# Substitutions in an antibody Fv against a bacterial DUF2283 protein

The site on this bacterial DUF2283 domain-containing protein mixes hydrophobic and charged side chains across its strands and adjoining loops. A binder has to cover the nonpolar surface without leaving nearby polar groups buried and unpaired.

Target: MAKSKDNELRISYDKFADVLYMSFGKPRVGVDEEIEDGVYLRVDERTNKPLGFTIIDFEKRFSTSIEKAIPINLSEVLS

Starting antibody Fv: VH: EVQLVESGGGLVQPGGSLRLSCAASGFKSFLYNIHWVRQAPGKGLEWVAYINLLTGYTYYADSVKGRFTISADTSKNTAYLQMNSLRAEDTAVYYCARDRGSTVGGKTIPYAMEYWGQGTLVTVSS VL: DIQMTQSPSSLSASVGDRVTITCRASQSIDYALAWYQQKPGKAPKLLIYSADLLRSGVPSRFSGSRSGTDFTLTISSLQPEDFATYYCQQYYSTPLTFGQGTKVEIK

A model of the two together, with the target as the first chain:
Amino acid sequence: MAKSKDNELRISYDKFADVLYMSFGKPRVGVDEEIEDGVYLRVDERTNKPLGFTIIDFEKRFSTSIEKAIPINLSEVLS
Amino acid sequence: EVQLVESGGGLVQPGGSLRLSCAASGFKSFLYNIHWVRQAPGKGLEWVAYINLLTGYTYYADSVKGRFTISADTSKNTAYLQMNSLRAEDTAVYYCARDRGSTVGGKTIPYAMEYWGQGTLVTVSS
Amino acid sequence: DIQMTQSPSSLSASVGDRVTITCRASQSIDYALAWYQQKPGKAPKLLIYSADLLRSGVPSRFSGSRSGTDFTLTISSLQPEDFATYYCQQYYSTPLTFGQGTKVEIK
């Protein structure tokens, strides 16, 4: 079991499409569900465990230099 | 709620052209794909093409490459299938469908087709 | 290209029967397999995705399973509304491909 890889946040930014991808640990196939406008939570189809998230129009959200809060349940991510 | 409505089918001569539309409600240009799937009379289902609405990436079945072009106008929530050089074997009911979309390593991939339109008939006959 | 070999092409069954339809992929497709139901004159309807996950609203008498590259759709107790044609479909890689279909008819 690759414990250290399961305990990292991986970030991928597609600058051309302005899309941010984040994975909790190694990227895995899941189902993406929109949890707010342009923010998608990816979950494991079998366990419903959070796997990551995707944010479209990512850079556009910071045109006013404000932070972006992402509604995830950290206890589910860490368990 | 998600709805898909196809339009643009009809009777066309061999060698002719036709443009199908797939109007979707509640859609944004993001993580899902729009597919075209066709069914010839009395036959099974055949996948034709898909477009990823987020990136614009497209794929086509070999039987339609070079003749059909899938596109989307995200401002209108509409996908299109431009069909050129039509042949008798292109005669079918054409469905548009939306998959659930999924991501792996920062890339959107095809998925099961969860929502389907009603279909539009294309008849290619002299 | 990934070939999906579906069997049988048709079957006759009675209400209450257990029905099994199989689909074999020509290579590994992991769990990227869907099952669809289609009635005459209607669009296909998704029943099962990811080989064995039931779509919301689909009756629990439908189930799917995977053993390697062999996939099975089971209807535990056939109902009158289940007489239809069933298709499997892989979405592992392009071109996406369907099985040829299984027509389930009343005996």

Numbering is sequential along each chain and follows no antibody scheme. All structures and effects on binding are computed rather than measured. Each mutant is built from and compared with the incumbent, the best design so far, and only a favored mutant replaces it.

## 1. Heavy G101S

Heavy G101S leaves the prediction about level. Glycine in this CDR-H3 position grazes target D32, and serine adds only glancing contact with target G30 and V31. Elsewhere, heavy S29 gains packing against target Y40 while heavy F30 loses target I56, changes that may offset each other.

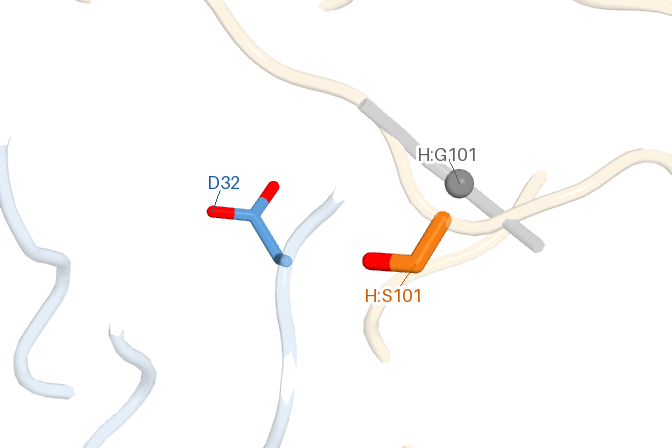
Heavy G101S beside target D32, with the old residue in gray, the new in orange and the target in blue. Dashes in these pictures mark polar contacts in a single prediction; the description keeps to bonds found in a majority of the models.

## 2. Heavy R100K

The heavy R100K mutant is expected to bind about as well as the incumbent. Both side chains merely brush target V31, and both are long and positively charged, which probably makes them interchangeable in this design.

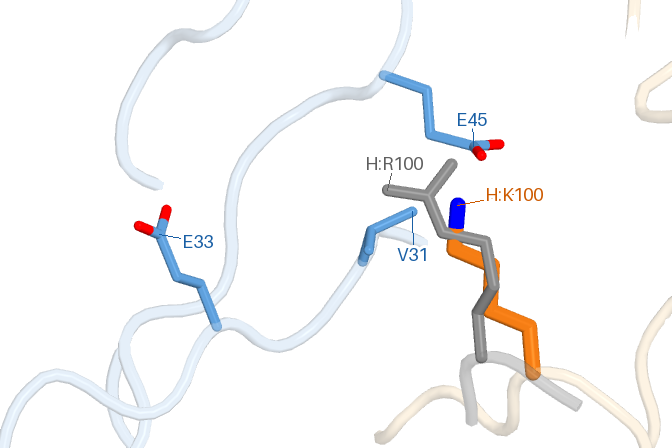
Heavy R100K with target V31, E33 and E45.

## 3. Light Y31F

Light Y31F is neither favored nor disfavored by the calculation. Either ring lies against target R46 from CDR-L1, suggesting that the tyrosine hydroxyl adds little.

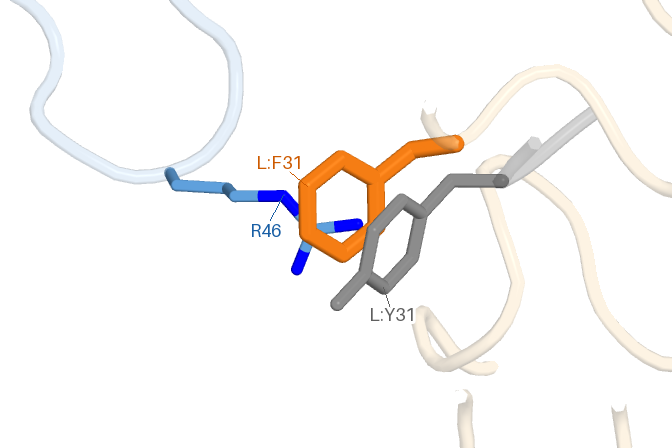
Light Y31F beside target R46.

## 4. Heavy G106N

Heavy G106N comes out ahead in the prediction and becomes the incumbent. Where glycine in CDR-H3 hardly reaches target Y21, asparagine packs against target S12 and Y21 and hydrogen-bonds to the serine. A neutral amide plausibly suits these hydroxyl-bearing residues. Nearby, heavy T103 loses a hydrogen bond to target R42 and gains a backbone-to-backbone one with target G30, which may also contribute.

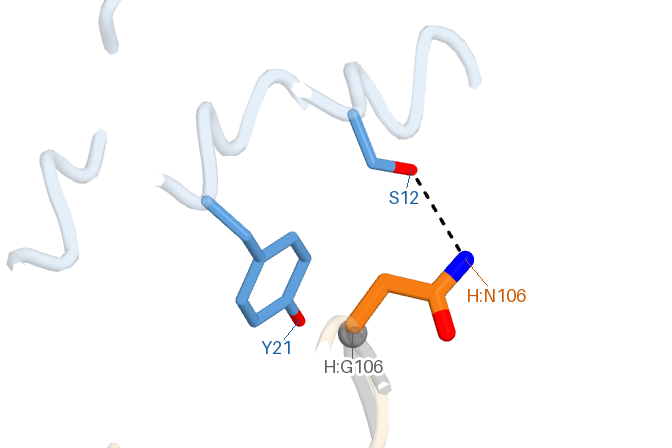
Heavy G106N with target S12 and Y21.

## 5. Heavy G101I and Y111F

Together, heavy G101I and Y111F are disfavored by the calculation. In the incumbent's CDR-H3, G101 grazes target V31, while heavy Y111 rests against target V31 and E45 and hydrogen-bonds to the latter. The mutant cannot be placed reliably, so its contacts are unknown. Either the lost hydroxyl or the bulk replacing glycine could be responsible.

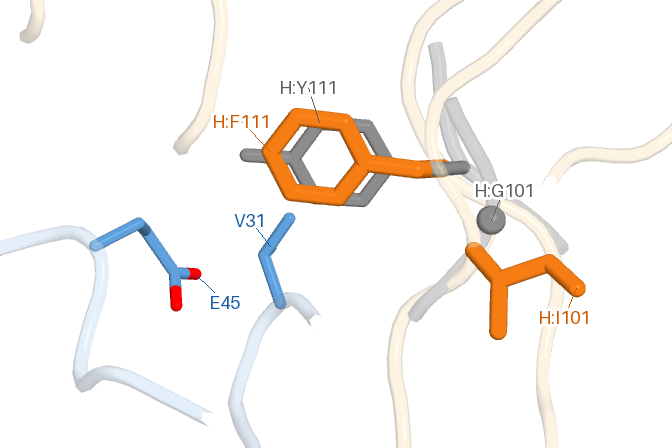
Heavy G101I and Y111F with target V31 and E45.

## 6. Heavy G101E and Y111M

With heavy G101E and Y111M, the Fv is expected to be a weaker binder. Again no dependable binding geometry emerges. Methionine cannot reproduce the tyrosine's hydrogen bond to target E45, and glutamate brings negative charge toward a partly acidic surface, but the two effects cannot be separated.

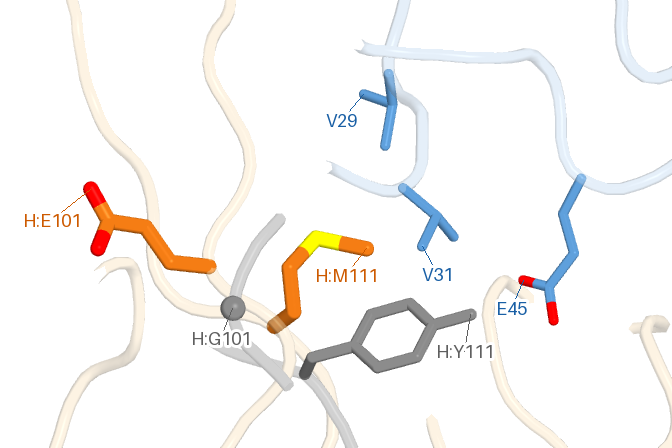
Heavy G101E and Y111M with target V29, V31 and E45.

## 7. Heavy S102A

The calculation favors heavy S102A, which is carried forward. Serine in CDR-H3 hydrogen-bonds to the backbone of target G30, whereas alanine only skims target V29 and G30. The contacts do not explain the gain, though the bond may not repay the cost of stripping water from the hydroxyl.

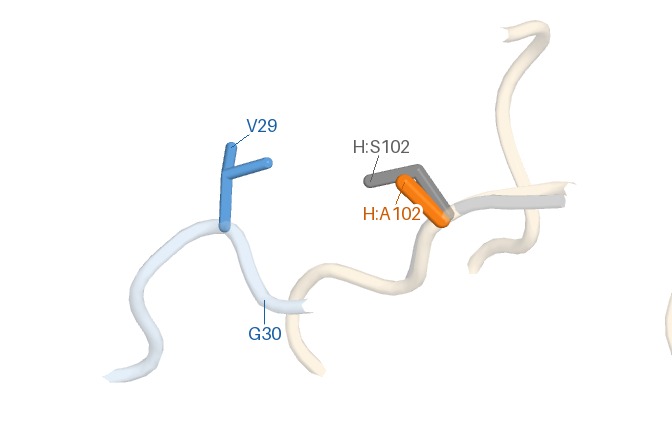
Heavy S102A beside target V29 and G30.

## 8. Heavy S29I

Heavy S29I comes out behind in the prediction. Serine in CDR-H1 lightly touches target Y40, and isoleucine finds no lasting partner. So small a change in contact leaves the result largely unexplained.

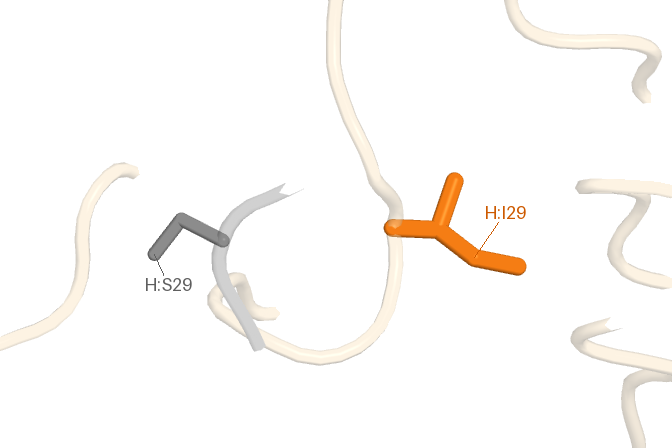
Heavy S29I, with the old binder laid onto the new pose and no target residue close enough to draw.

## 9. Heavy N106K

The heavy N106K mutant is expected to be a far weaker binder. Lysine still lies against target S12 and Y21 but loses the hydrogen bond to the serine. Filling the space appears insufficient, and an unpaired charge there may add a penalty.

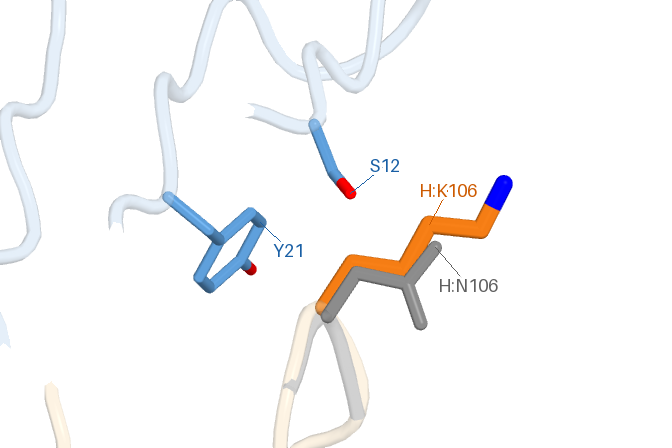
Heavy N106K with target S12 and Y21.

## 10. Heavy F30K and L31I

Heavy F30K and L31I jointly come out ahead in the prediction, and both enter the incumbent. In CDR-H1, phenylalanine by now only grazes target Y40, whereas lysine hydrogen-bonds to it through the binder's backbone and packs against target I56. Isoleucine keeps leucine's contacts with target D32 and Y40 and adds T54, although light Y49 loses its packing against target E45. The loop seems to fit the strands better, but neither substitution can be credited alone.

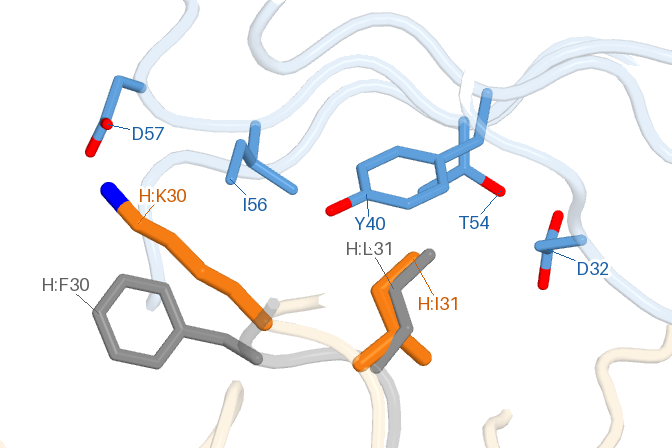
Heavy F30K and L31I with target D32, Y40, T54, I56 and D57.

## 11. Heavy R100Y

Heavy R100Y is strongly disfavored by the calculation. In this incumbent, arginine lies against target V31, hydrogen-bonds to the backbone of target D32 and forms a salt bridge with target E33. Tyrosine instead meets target P27, R28 and V29, with a backbone hydrogen bond to target R42, and the Fv sits differently. Losing the charged anchor probably destabilizes the original arrangement.

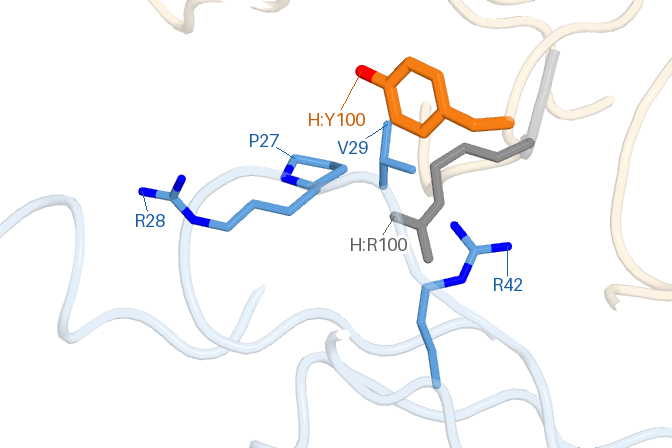
Heavy R100Y with target P27, R28, V29 and R42, the old binder laid onto the new pose.

## 12. Heavy I31P

Heavy I31P is expected to give a weaker binder. Proline retains target Y40 but gives up target D32 and T54. Heavy K30 also loses target I56, and heavy R100 loses its bonds to target D32 and E33. Proline's constrained backbone may reshape CDR-H1 and disturb its neighbors.

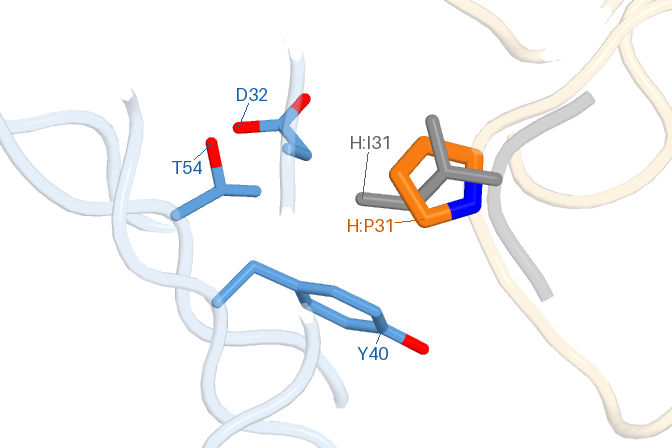
Heavy I31P with target D32, Y40 and T54.

## 13. Light Y31S

Light Y31S comes out roughly even in the prediction. Tyrosine's packing against target R46 disappears, and serine makes no persistent contact. Since phenylalanine is also tolerated, neither ring nor hydroxyl appears essential.

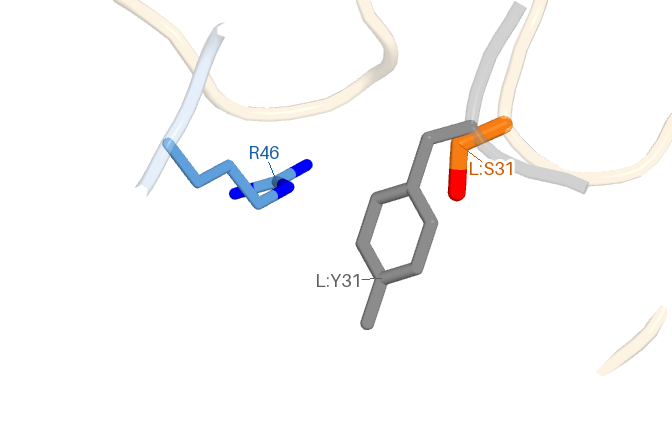
Light Y31S beside target R46.

## 14. Heavy L53I

Heavy L53I makes little difference to the calculation. Neither isomer holds a contact with the target from this CDR-H2 position, consistent with the neutral result.

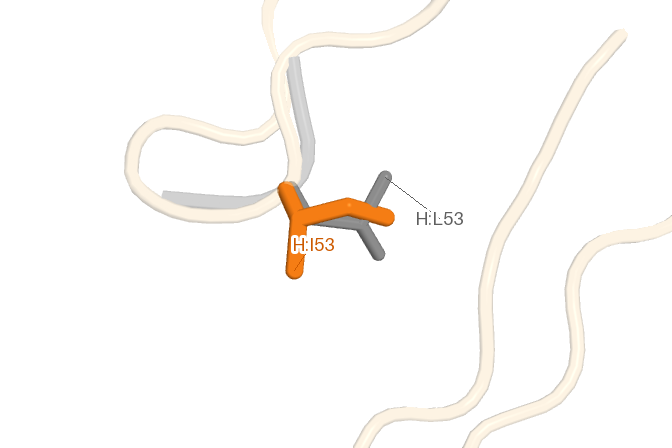
Heavy L53I, with no target residue near enough to be drawn.

## 15. Heavy Y57K

With heavy Y57K, predicted binding is essentially unchanged. Tyrosine in CDR-H2 hydrogen-bonds to target D14, while lysine forms no stable contact despite its complementary charge. The bond may be worth little against competing water.

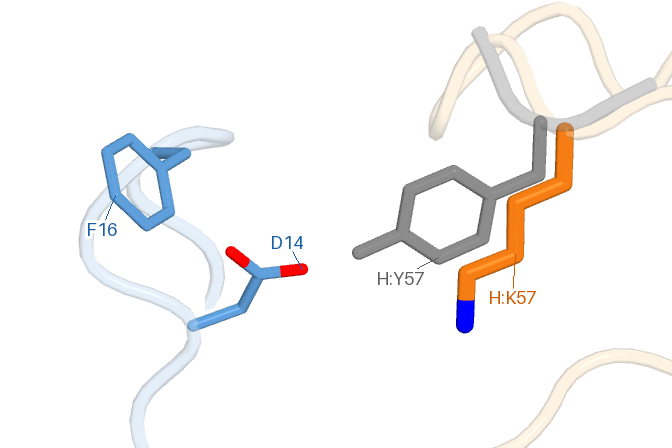
Heavy Y57K with target D14 and F16.

## 16. Heavy I109L

Heavy I109L is favored by the calculation and is retained. Both isomers pack against target V29 from CDR-H3, so the contacts do not account for the difference. Leucine's branch point, farther from the backbone, may fit more comfortably.

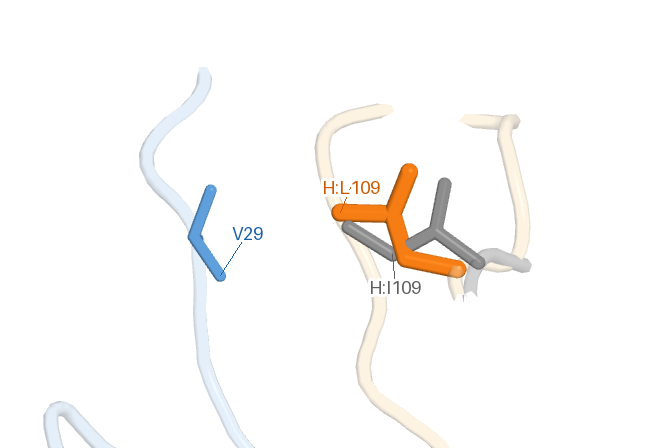
Heavy I109L beside target V29.

## The resulting design and the target's preferences

The best design overall carries heavy F30K, L31I, S102A, G106N and I109L. It is expected to be a far stronger binder than the starting Fv, and its interface is modelled with confidence.

Final Fv: VH: EVQLVESGGGLVQPGGSLRLSCAASGFKSKIYNIHWVRQAPGKGLEWVAYINLLTGYTYYADSVKGRFTISADTSKNTAYLQMNSLRAEDTAVYYCARDRGATVGNKTLPYAMEYWGQGTLVTVSS VL: DIQMTQSPSSLSASVGDRVTITCRASQSIDYALAWYQQKPGKAPKLLIYSADLLRSGVPSRFSGSRSGTDFTLTISSLQPEDFATYYCQQYYSTPLTFGQGTKVEIK

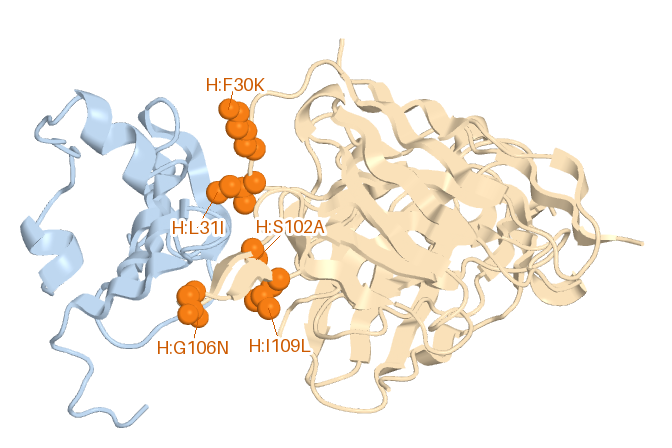
The final complex, with the target in pale blue, the binder in pale orange and side chains that differ from the start as orange spheres.

The predictions favor a CDR-H3 that matches the target's mixed chemistry. Heavy 100 suits a long cation near target E33, and heavy 106 a neutral hydrogen-bonding group against target S12 and Y21. Alanine is preferred to serine at heavy 102, and leucine to isoleucine at heavy 109. Heavy T103, V104 and Y111 complete this loop's contacts, though none is tested alone.

In heavy CDR-H1, the favored pair is K30 with I31, which together cover target D32, Y40, T54 and I56. Heavy L54 adds nonpolar packing against target V19 and I56, and light S50, D52 and L53 engage target E45 and R46, but these binder positions are not varied. Light 31 and heavy 53 and 57 tolerate the substitutions tried.

The predictions argue against tyrosine at heavy 100 and lysine at heavy 106 most strongly. They also disfavor proline at heavy 31, isoleucine at heavy 29, and enlarging heavy G101 while replacing heavy Y111.